# Nanobody substitutions against a Fic-like C-terminal domain protein

The target is the filamentation induced by cAMP protein Fic-like C-terminal domain-containing protein from Bacillota.

Target sequence: MGEDENNKGAINESVQKLLNVMGNESLPLIEIMRRLNLSHKPTFRKNYLLPALNLQLIEMTIPDKPNSRNQKYRKRT

Starting nanobody, numbered sequentially along the chain: EVQLVESGGGLVQPGGSLRLSCAASGFSLKYYILSWVRQAPGKGLEWVSYILLGNSYTNYADSVKGRFTISRDNSKNTLYLQMNSLRAEDTASYYCARSEIGEEEPDVWGQGTLVTVSS

In silico complex, binder last:
């Protein structure tokens, strides 16, 4: 019952770090991870990337093909 | 243990409606890209729609936009496809698929459910 509320606060901090390292660039997943000094993809997806997408603070550059090998991410303006 | 199971297919007349379900087990839907993909008889796979996370972050193939609606119910761990204004060209086996964001291919597929649109 309170688990989602507690995670929301931590997710906001992680998302802010993600936004900070991205600046105004379009970046592939691996480069965002590198800038965050993260090497574990599941942790990055769960705590950084997916929350940022879910909050609509970033977007995919190729939304029609979410699994594209050329996929990059950028801040929404 | 990780499974996707589609249901709800059947025979329907043109202009009719049908609701497909995709029940997930062994994982939570909220952490993955969920997709509907269809295969018409004798044809290749055609992406239909996807939904990402718990927000209304959805997209559709042009051929179904405005007629089909993807959704999910987290409490039932189930993905849905509401299909309205069905046409003969919508006849296909419909599959749900799970993808990890940042990976090129789905890693889990259902077995499919057949939808036949015929007079």
């Amino acid at each position: 019952m309170g688990e989602d509320e507690n995670n929301k606060g931590a997710i906001n901090e992680s998302v802010q770090k993600l936004l900070n390292v991205m600046g105004n660039e379009s970046l592939p997943l691996i480069e965002i991870m590198r800038r965050l000094n993260l090497s574990h993809k599941p942790t990055f997806r769960k705590n950084y990337l997916l929350p940022a997408l879910n909050l609509q603070l970033i977007e995919m550059t190729i939304p029609d093909k979410p699994n594209s090998r050329n996929q990059k991410y950028r801040k929404r303006t | 243990e990780v499974q996707l199971v589609e249901s709800g297919g059947g025979l329907v007349q043109p202009g009719g409606s049908l609701r497909l379900s995709c029940a997930a087990s062994g994982f939570s839907l909220k952490y993955y890209i969920l997709s509907w993909v269809r295969q018409a008889p004798g044809k290749g796979l055609e992406w239909v729609s996807y939904i990402l996370l718990g927000n209304s972050y959805t997209n559709y193939a042009d051929s179904v936009k405005g007629r089909f609606t993807i959704s999910r119910d987290n409490s039932k761990n189930t993905l849905y496809l509401q299909m309205n204004s069905l046409r003969a060209e919508d006849t296909a086996s419909y599959y749900c698929a799970r993808s990890e964001i940042g990976e090129e291919e789905p890693d889990v597929w259902g077995q499919g459910t057949l939808v036949t649109v015929s007079s």

Every structure and every effect on binding described here is a computational prediction rather than a measurement.

## Glu100Arg

The starting design is our first reference. In its CDR3, Glu100 lies against the target's Arg45 and forms a salt bridge with it. Suppose someone swaps in Glu100Arg. Is that an upgrade for binding?

No, it is a predicted downgrade, and the reference stays. The arginine cannot be placed with confidence, but a likely reason is that reversing the charge turns attraction to Arg45 into repulsion.

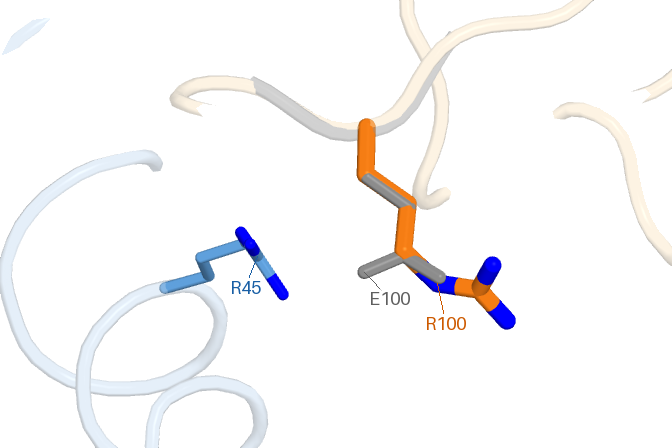
Glu100Arg beside target Arg45, with the old side chain in gray, the new one in orange and the target in blue. Throughout, dashed lines are the polar contacts of just the one model drawn; some don't hold up in repeat predictions, and the text doesn't count them.

## Asn55Pro

The binder's Asn55, in CDR2, only grazes target Asn54 and Gln56. How is binding affected by Asn55Pro?

It isn't, really, according to the prediction, so the reference is unchanged. Proline makes no lasting contact with the target, and the asparagine probably contributes too little to be missed.

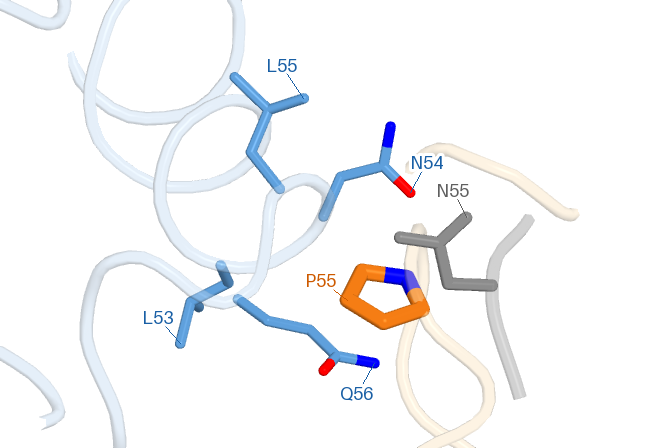
Asn55Pro with target Leu53, Asn54, Leu55 and Gln56.

## Ser99Leu

Ser99, in CDR3, forms a hydrogen bond with target Asn67. What is the effect of Ser99Leu on predicted binding?

Neutral, and we keep serine. Leucine rests against Asn67 in place of the hydrogen bond. A backbone hydrogen bond to Asn67 passes from the binder's Glu103 to Glu104, and its Ile101 loses touch with target Tyr73. The gains and losses seem roughly to cancel.

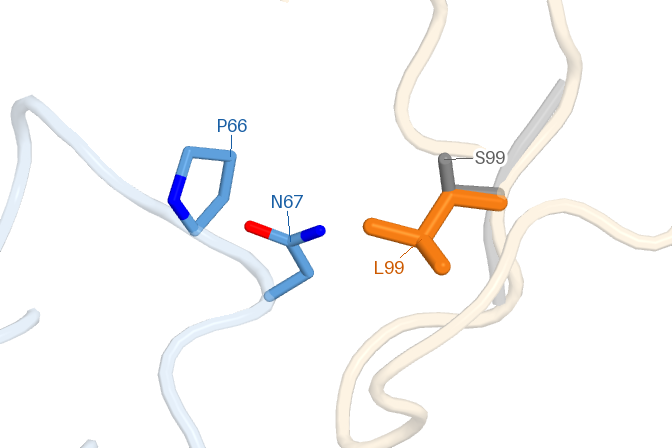
Ser99Leu with target Pro66 and Asn67.

## Gly102Tyr

Gly102, also in CDR3, lies just within reach of target Leu29 and Tyr73. Should Gly102Tyr be considered a gain-of-binding variant?

No, it is predicted to lose a great deal of binding, and glycine stays. No reliable placement emerges for the tyrosine. There may be no room for a ring here, or the loop may need a backbone shape that glycine adopts most easily.

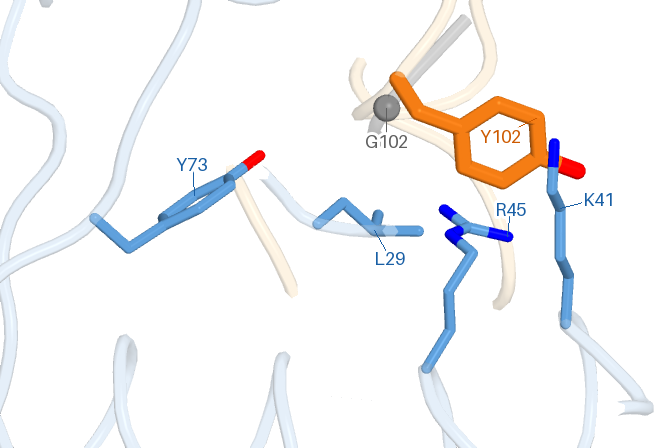
Gly102Tyr among target Leu29, Lys41, Arg45 and Tyr73.

## Tyr31Trp

Over in CDR1, Tyr31 makes only glancing contact with target Leu50. Suppose we make Tyr31Trp. Would that be an upgrade?

Yes, predicted binding improves, and this variant becomes the reference. Tryptophan settles against Leu50. Its broader ring system probably covers a hydrophobic side chain that tyrosine leaves mostly exposed to water.

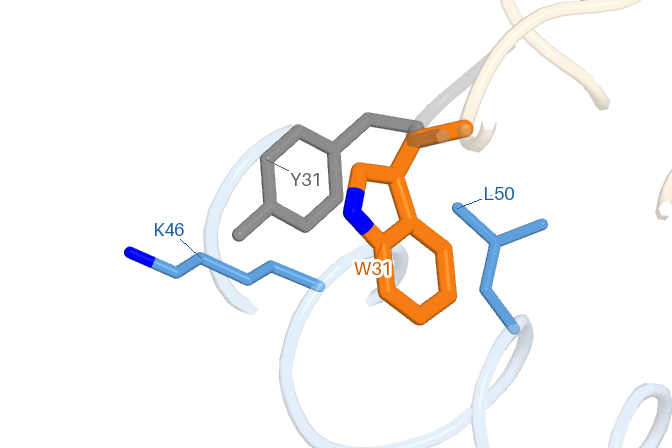
Tyr31Trp with target Lys46 and Leu50.

## Leu53Pro

Both chains have a leucine at position 53. The binder's, in CDR2, sits against the target's Leu53 and Asn54. How is binding affected by Leu53Pro in the binder?

Negatively, in the prediction, so the reference holds. Proline touches target Leu50 instead. The binder's Ile101 trades target Tyr73 for Met60, while its Trp31 and Tyr57 come away from target Leu50 and Leu53, respectively. Proline's short, rigid ring seems to disturb the fit well beyond its own position.

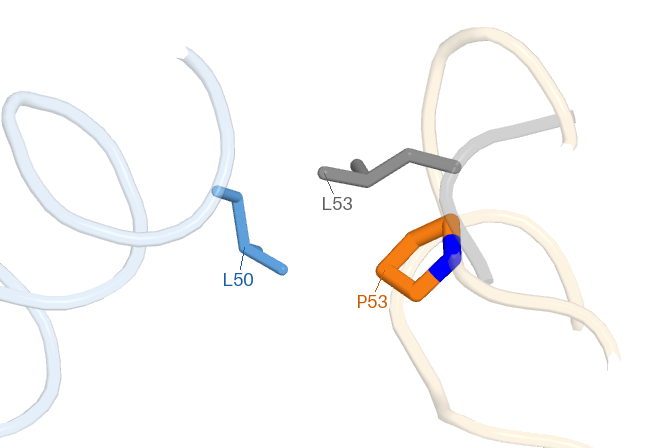
Leu53Pro near target Leu50, with the old binder overlaid on the new pose.

## Ser56Leu

Ser56, in CDR2, scarcely reaches target Gln56. What does Ser56Leu do for modelled binding?

The effect is positive, and the reference now carries both Tyr31Trp and Ser56Leu. Leucine lies against target Asn54 and Gln56. Polar residues also offer surface to pack against, and the larger side chain probably fills space that serine leaves open.

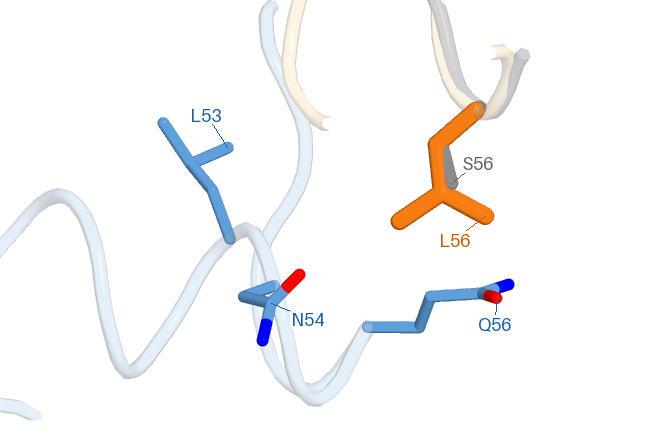
Ser56Leu with target Leu53, Asn54 and Gln56.

## Leu56Arg

The binder's new Leu56 rests on target Asn54 and Gln56, both capable of hydrogen bonding. Does Leu56Arg count as a gain-of-binding variant?

No, it loses predicted binding, and leucine stays. Yet arginine keeps the packing and adds hydrogen bonds to both side chains and to the backbone of Asn54. The contacts alone do not explain the loss. Perhaps the new bonds fail to repay the cost of immobilizing a flexible, charged side chain and stripping away its water.

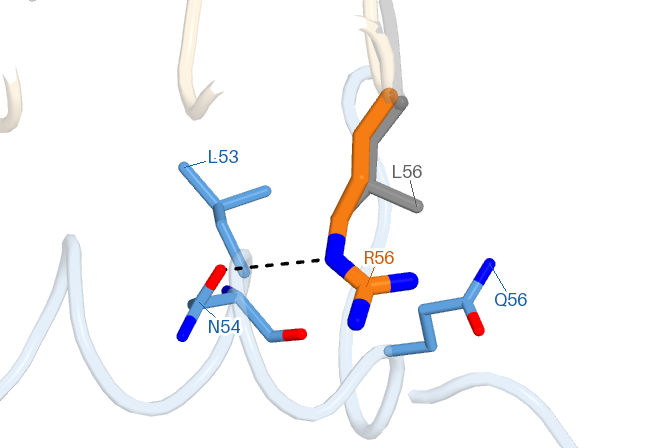
Leu56Arg beside target Leu53, Asn54 and Gln56.

## Leu56Asn

Take the same Leu56, against target Asn54 and Gln56, and suppose someone swaps in Leu56Asn, similar in size but polar. Is that an upgrade?

No, it is a steep downgrade in predicted binding, and the reference stands. Asparagine finds no stable contact. The binder's Tyr57 also loses its hydrogen bond to the backbone of target Leu53, and its Asn59 leaves target Asp64. Taken together, the variants suggest that position 56 rewards packing, preferably from a nonpolar side chain.

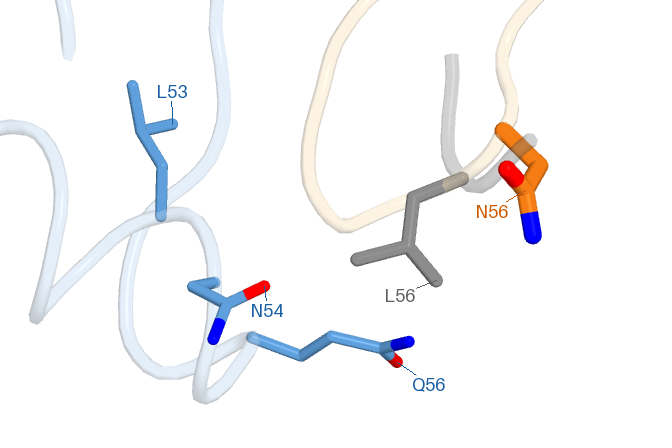
Leu56Asn near target Leu53, Asn54 and Gln56.

## Tyr50Lys

Tyr50, in CDR2, lies against target Pro63 and Pro66 and hydrogen-bonds to the backbone of Pro63. How does binding respond to Tyr50Lys?

Very negatively, by the computation, so tyrosine remains. Lysine still touches Pro66 and bonds to target Asn67, but gives up Pro63. The binder's Tyr57 picks up Pro63 while losing its bond to the target's Leu53 backbone, and its Ile101 reaches target Met60. A flexible chain is probably a poor replacement for an aromatic face against proline rings.

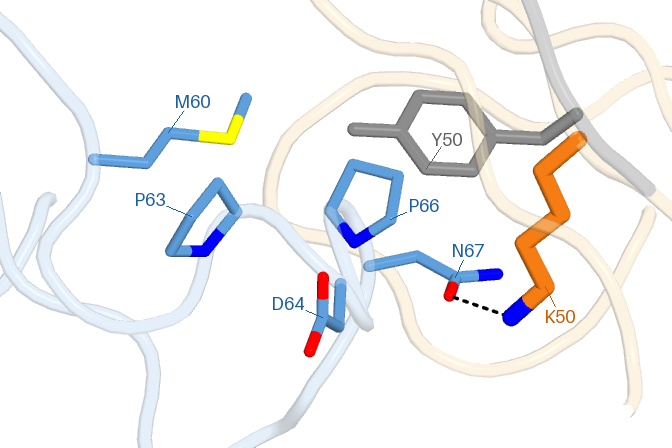
Tyr50Lys among target Met60, Pro63, Asp64, Pro66 and Asn67.

## Leu53Tyr

Return to the binder's Leu53, in contact with target Leu53 and Asn54. What is the predicted effect of Leu53Tyr on binding?

Negative, and strongly so, which leaves the reference in place. Tyrosine holds on to Asn54 alone. The binder's Trp31 loses target Leu50, though its Ser99 gains a hydrogen bond to target Asn67. The ring may be too bulky to sit where the two leucines meet.

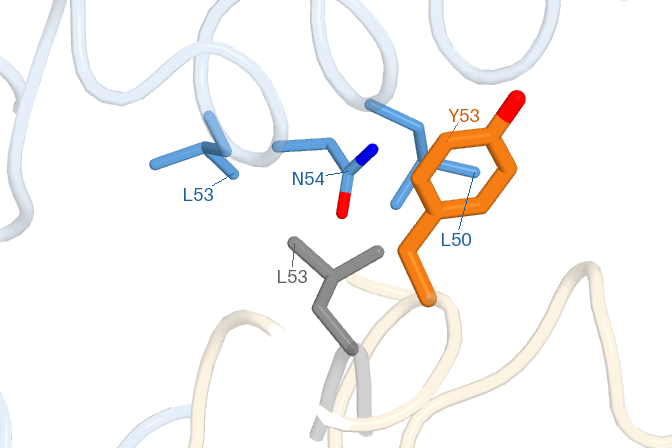
Leu53Tyr with target Leu50, Leu53 and Asn54.

## Ile33Tyr

Ile33, in CDR1, presses against target Pro66. Should we call Ile33Tyr a gain-of-binding variant?

No, modelled binding falls sharply, and isoleucine is kept. Tyrosine touches target Pro66 and Asn67, and the binder's Gly102 backbone bonds to Asn67. However, the binder loses the Glu100 salt bridge to target Arg45, the Ile101 contact with target Leu49 and the Tyr57 bond to the target's Leu53 backbone. Making room for the ring seems to unseat both of the other loops.

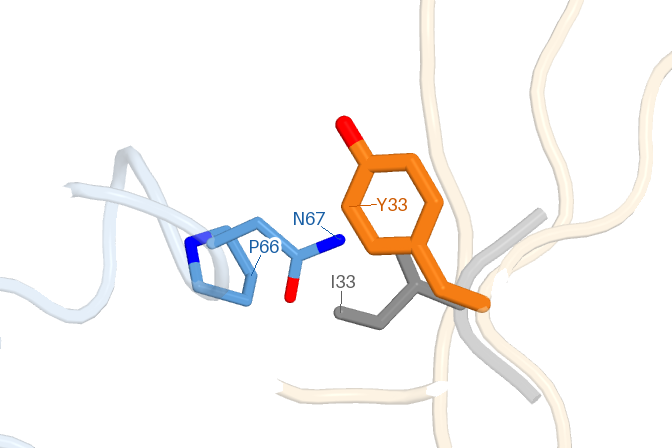
Ile33Tyr beside target Pro66 and Asn67.

## Leu53Val

The binder's Leu53 still spans target Leu53 and Asn54. Suppose we make Leu53Val, which is smaller but still hydrophobic. Would binding be upgraded?

No, the prediction is a large downgrade, and leucine stays. Valine touches Asn54 but is apparently too short to reach target Leu53. Proline, tyrosine and valine all forfeit that contact, which suggests that leucine's particular length and shape matter here.

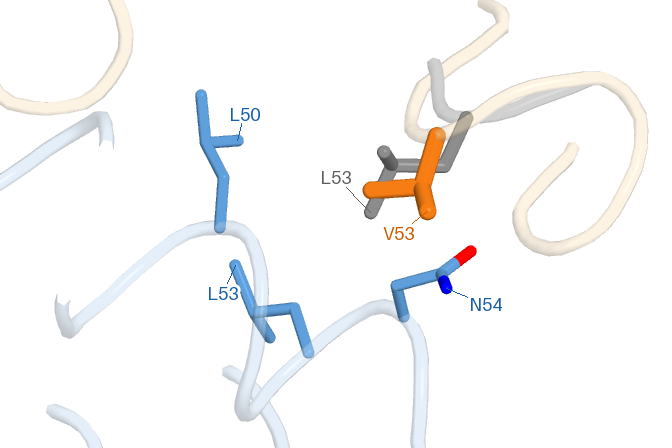
Leu53Val near target Leu50, Leu53 and Asn54.

## Ile101Asn

Ile101, in CDR3, nestles among target Arg45, Leu49, Leu50 and Tyr73, and its backbone hydrogen-bonds to Arg45. How is binding affected by Ile101Asn?

It is predicted to suffer badly, so the reference does not change. The asparagine's position is too uncertain to assign contacts. A polar amide in this largely hydrophobic site would probably shed water without finding hydrogen-bond partners to replace it.

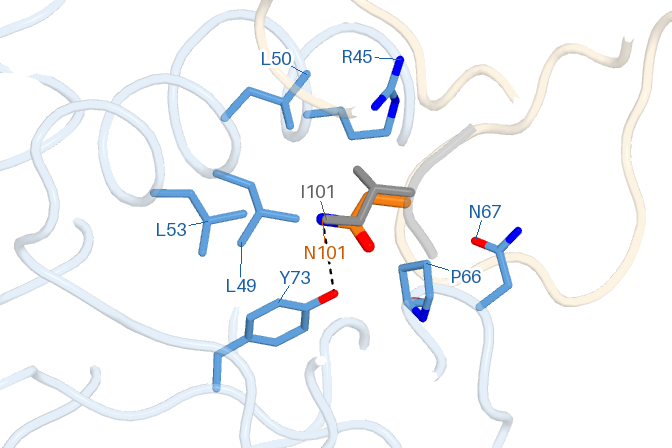
Ile101Asn among target Arg45, Leu49, Leu50, Leu53, Pro66, Asn67 and Tyr73.

## Tyr57Ala

Tyr57, in CDR2, leans on target Leu53 and Met60 and hydrogen-bonds to the backbone of that leucine. What verdict describes the effect of Tyr57Ala on computed binding?

Negative, by a wide margin, and tyrosine is retained. Alanine has no persistent contact, and the binder's Leu53 and Leu56 both part from target Asn54. The tyrosine probably holds its neighbors in position as well as gripping the target itself. A new hydrogen bond from binder Tyr50 to the target's Asp64 backbone does not appear to compensate.

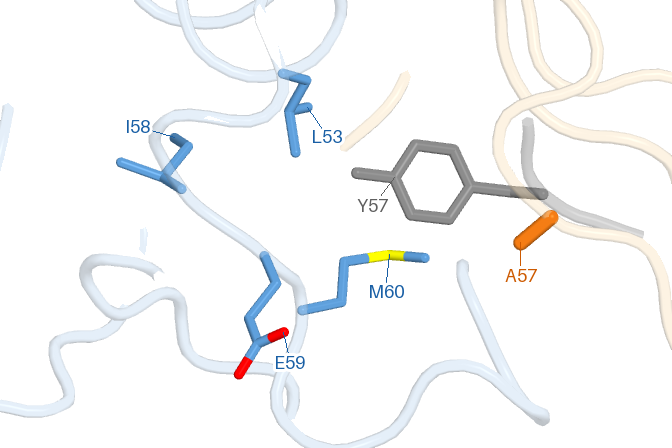
Tyr57Ala with target Leu53, Ile58, Glu59 and Met60.

## Ile101Leu

Consider the binder's Ile101 again, surrounded by target Arg45, Leu49, Leu50 and Tyr73. Ile101Leu keeps the same atoms and moves the branch point. Is this a gain-of-binding variant?

Yes, it gains predicted binding and joins Tyr31Trp and Ser56Leu in the reference. Leucine keeps the backbone bond to Arg45 and the contact with Leu49, and trades its other packing for target Pro66. The binder's Gly102 backbone now bonds to target Lys41. The site seems to need a hydrophobic side chain, and leucine's shape may let the loop sit more comfortably.

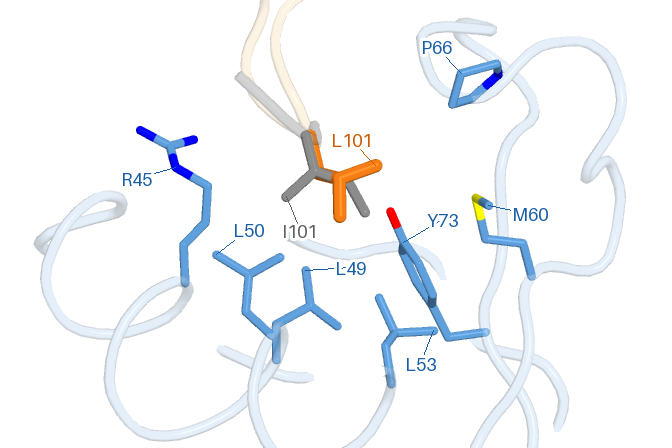
Ile101Leu among target Arg45, Leu49, Leu50, Leu53, Met60, Pro66 and Tyr73.

## Glu100Phe

In this reference, the binder's Glu100 lies along target Arg45 in a salt bridge, and its backbone bonds to target Asn67. Suppose someone swaps in Glu100Phe. Would that be an upgrade?

No, predicted binding drops, and glutamate stays. Phenylalanine still rests on Arg45, but the salt bridge and the Asn67 bond are gone, as is the bond from binder Gly102 to target Lys41. As with Glu100Arg, the likely lesson is that the negative charge matters.

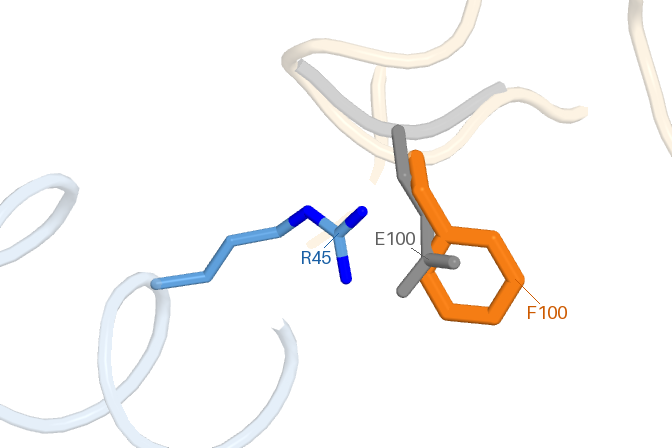
Glu100Phe beside target Arg45.

## Tyr31Trp, Ser56Leu and Ile101Leu together

The best design overall carries these three substitutions. It is predicted to bind far better than the starting nanobody, and its interface is modelled with confidence.

Final sequence: EVQLVESGGGLVQPGGSLRLSCAASGFSLKWYILSWVRQAPGKGLEWVSYILLGNLYTNYADSVKGRFTISRDNSKNTLYLQMNSLRAEDTASYYCARSELGEEEPDVWGQGTLVTVSS

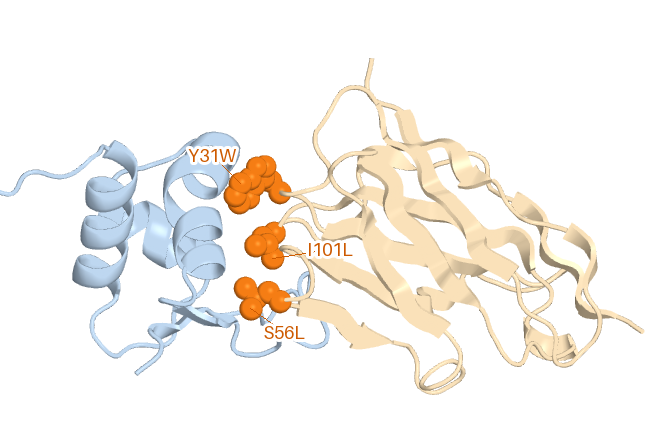
The whole final complex, with the target in pale blue, the binder in pale orange and the side chains of Trp31, Leu56 and Leu101 as orange spheres.

So what does this target want from a binder? Along its helical stretch from Leu49 to Asn54, the predictions favor well-fitted hydrophobic side chains: tryptophan at binder position 31 and leucines at 53, 56 and 101. They favor tyrosines at 50 and 57, which offer both rings for packing and hydroxyls that can reach the target's backbone, and isoleucine at 33 against target Pro66.

Toward the target's basic residues, the predictions favor an acidic CDR3, with Glu100 paired to target Arg45. The binder's Glu103 also forms salt bridges with target Lys41 and Arg45, and its Glu104 with target Arg69, although no variant tests either glutamate.

The predictions argue against bulky rings at binder positions 33, 53 and 102, shorter side chains at 53 and 57, polar or charged replacements at 50, 56 and 101, and loss of the negative charge at 100.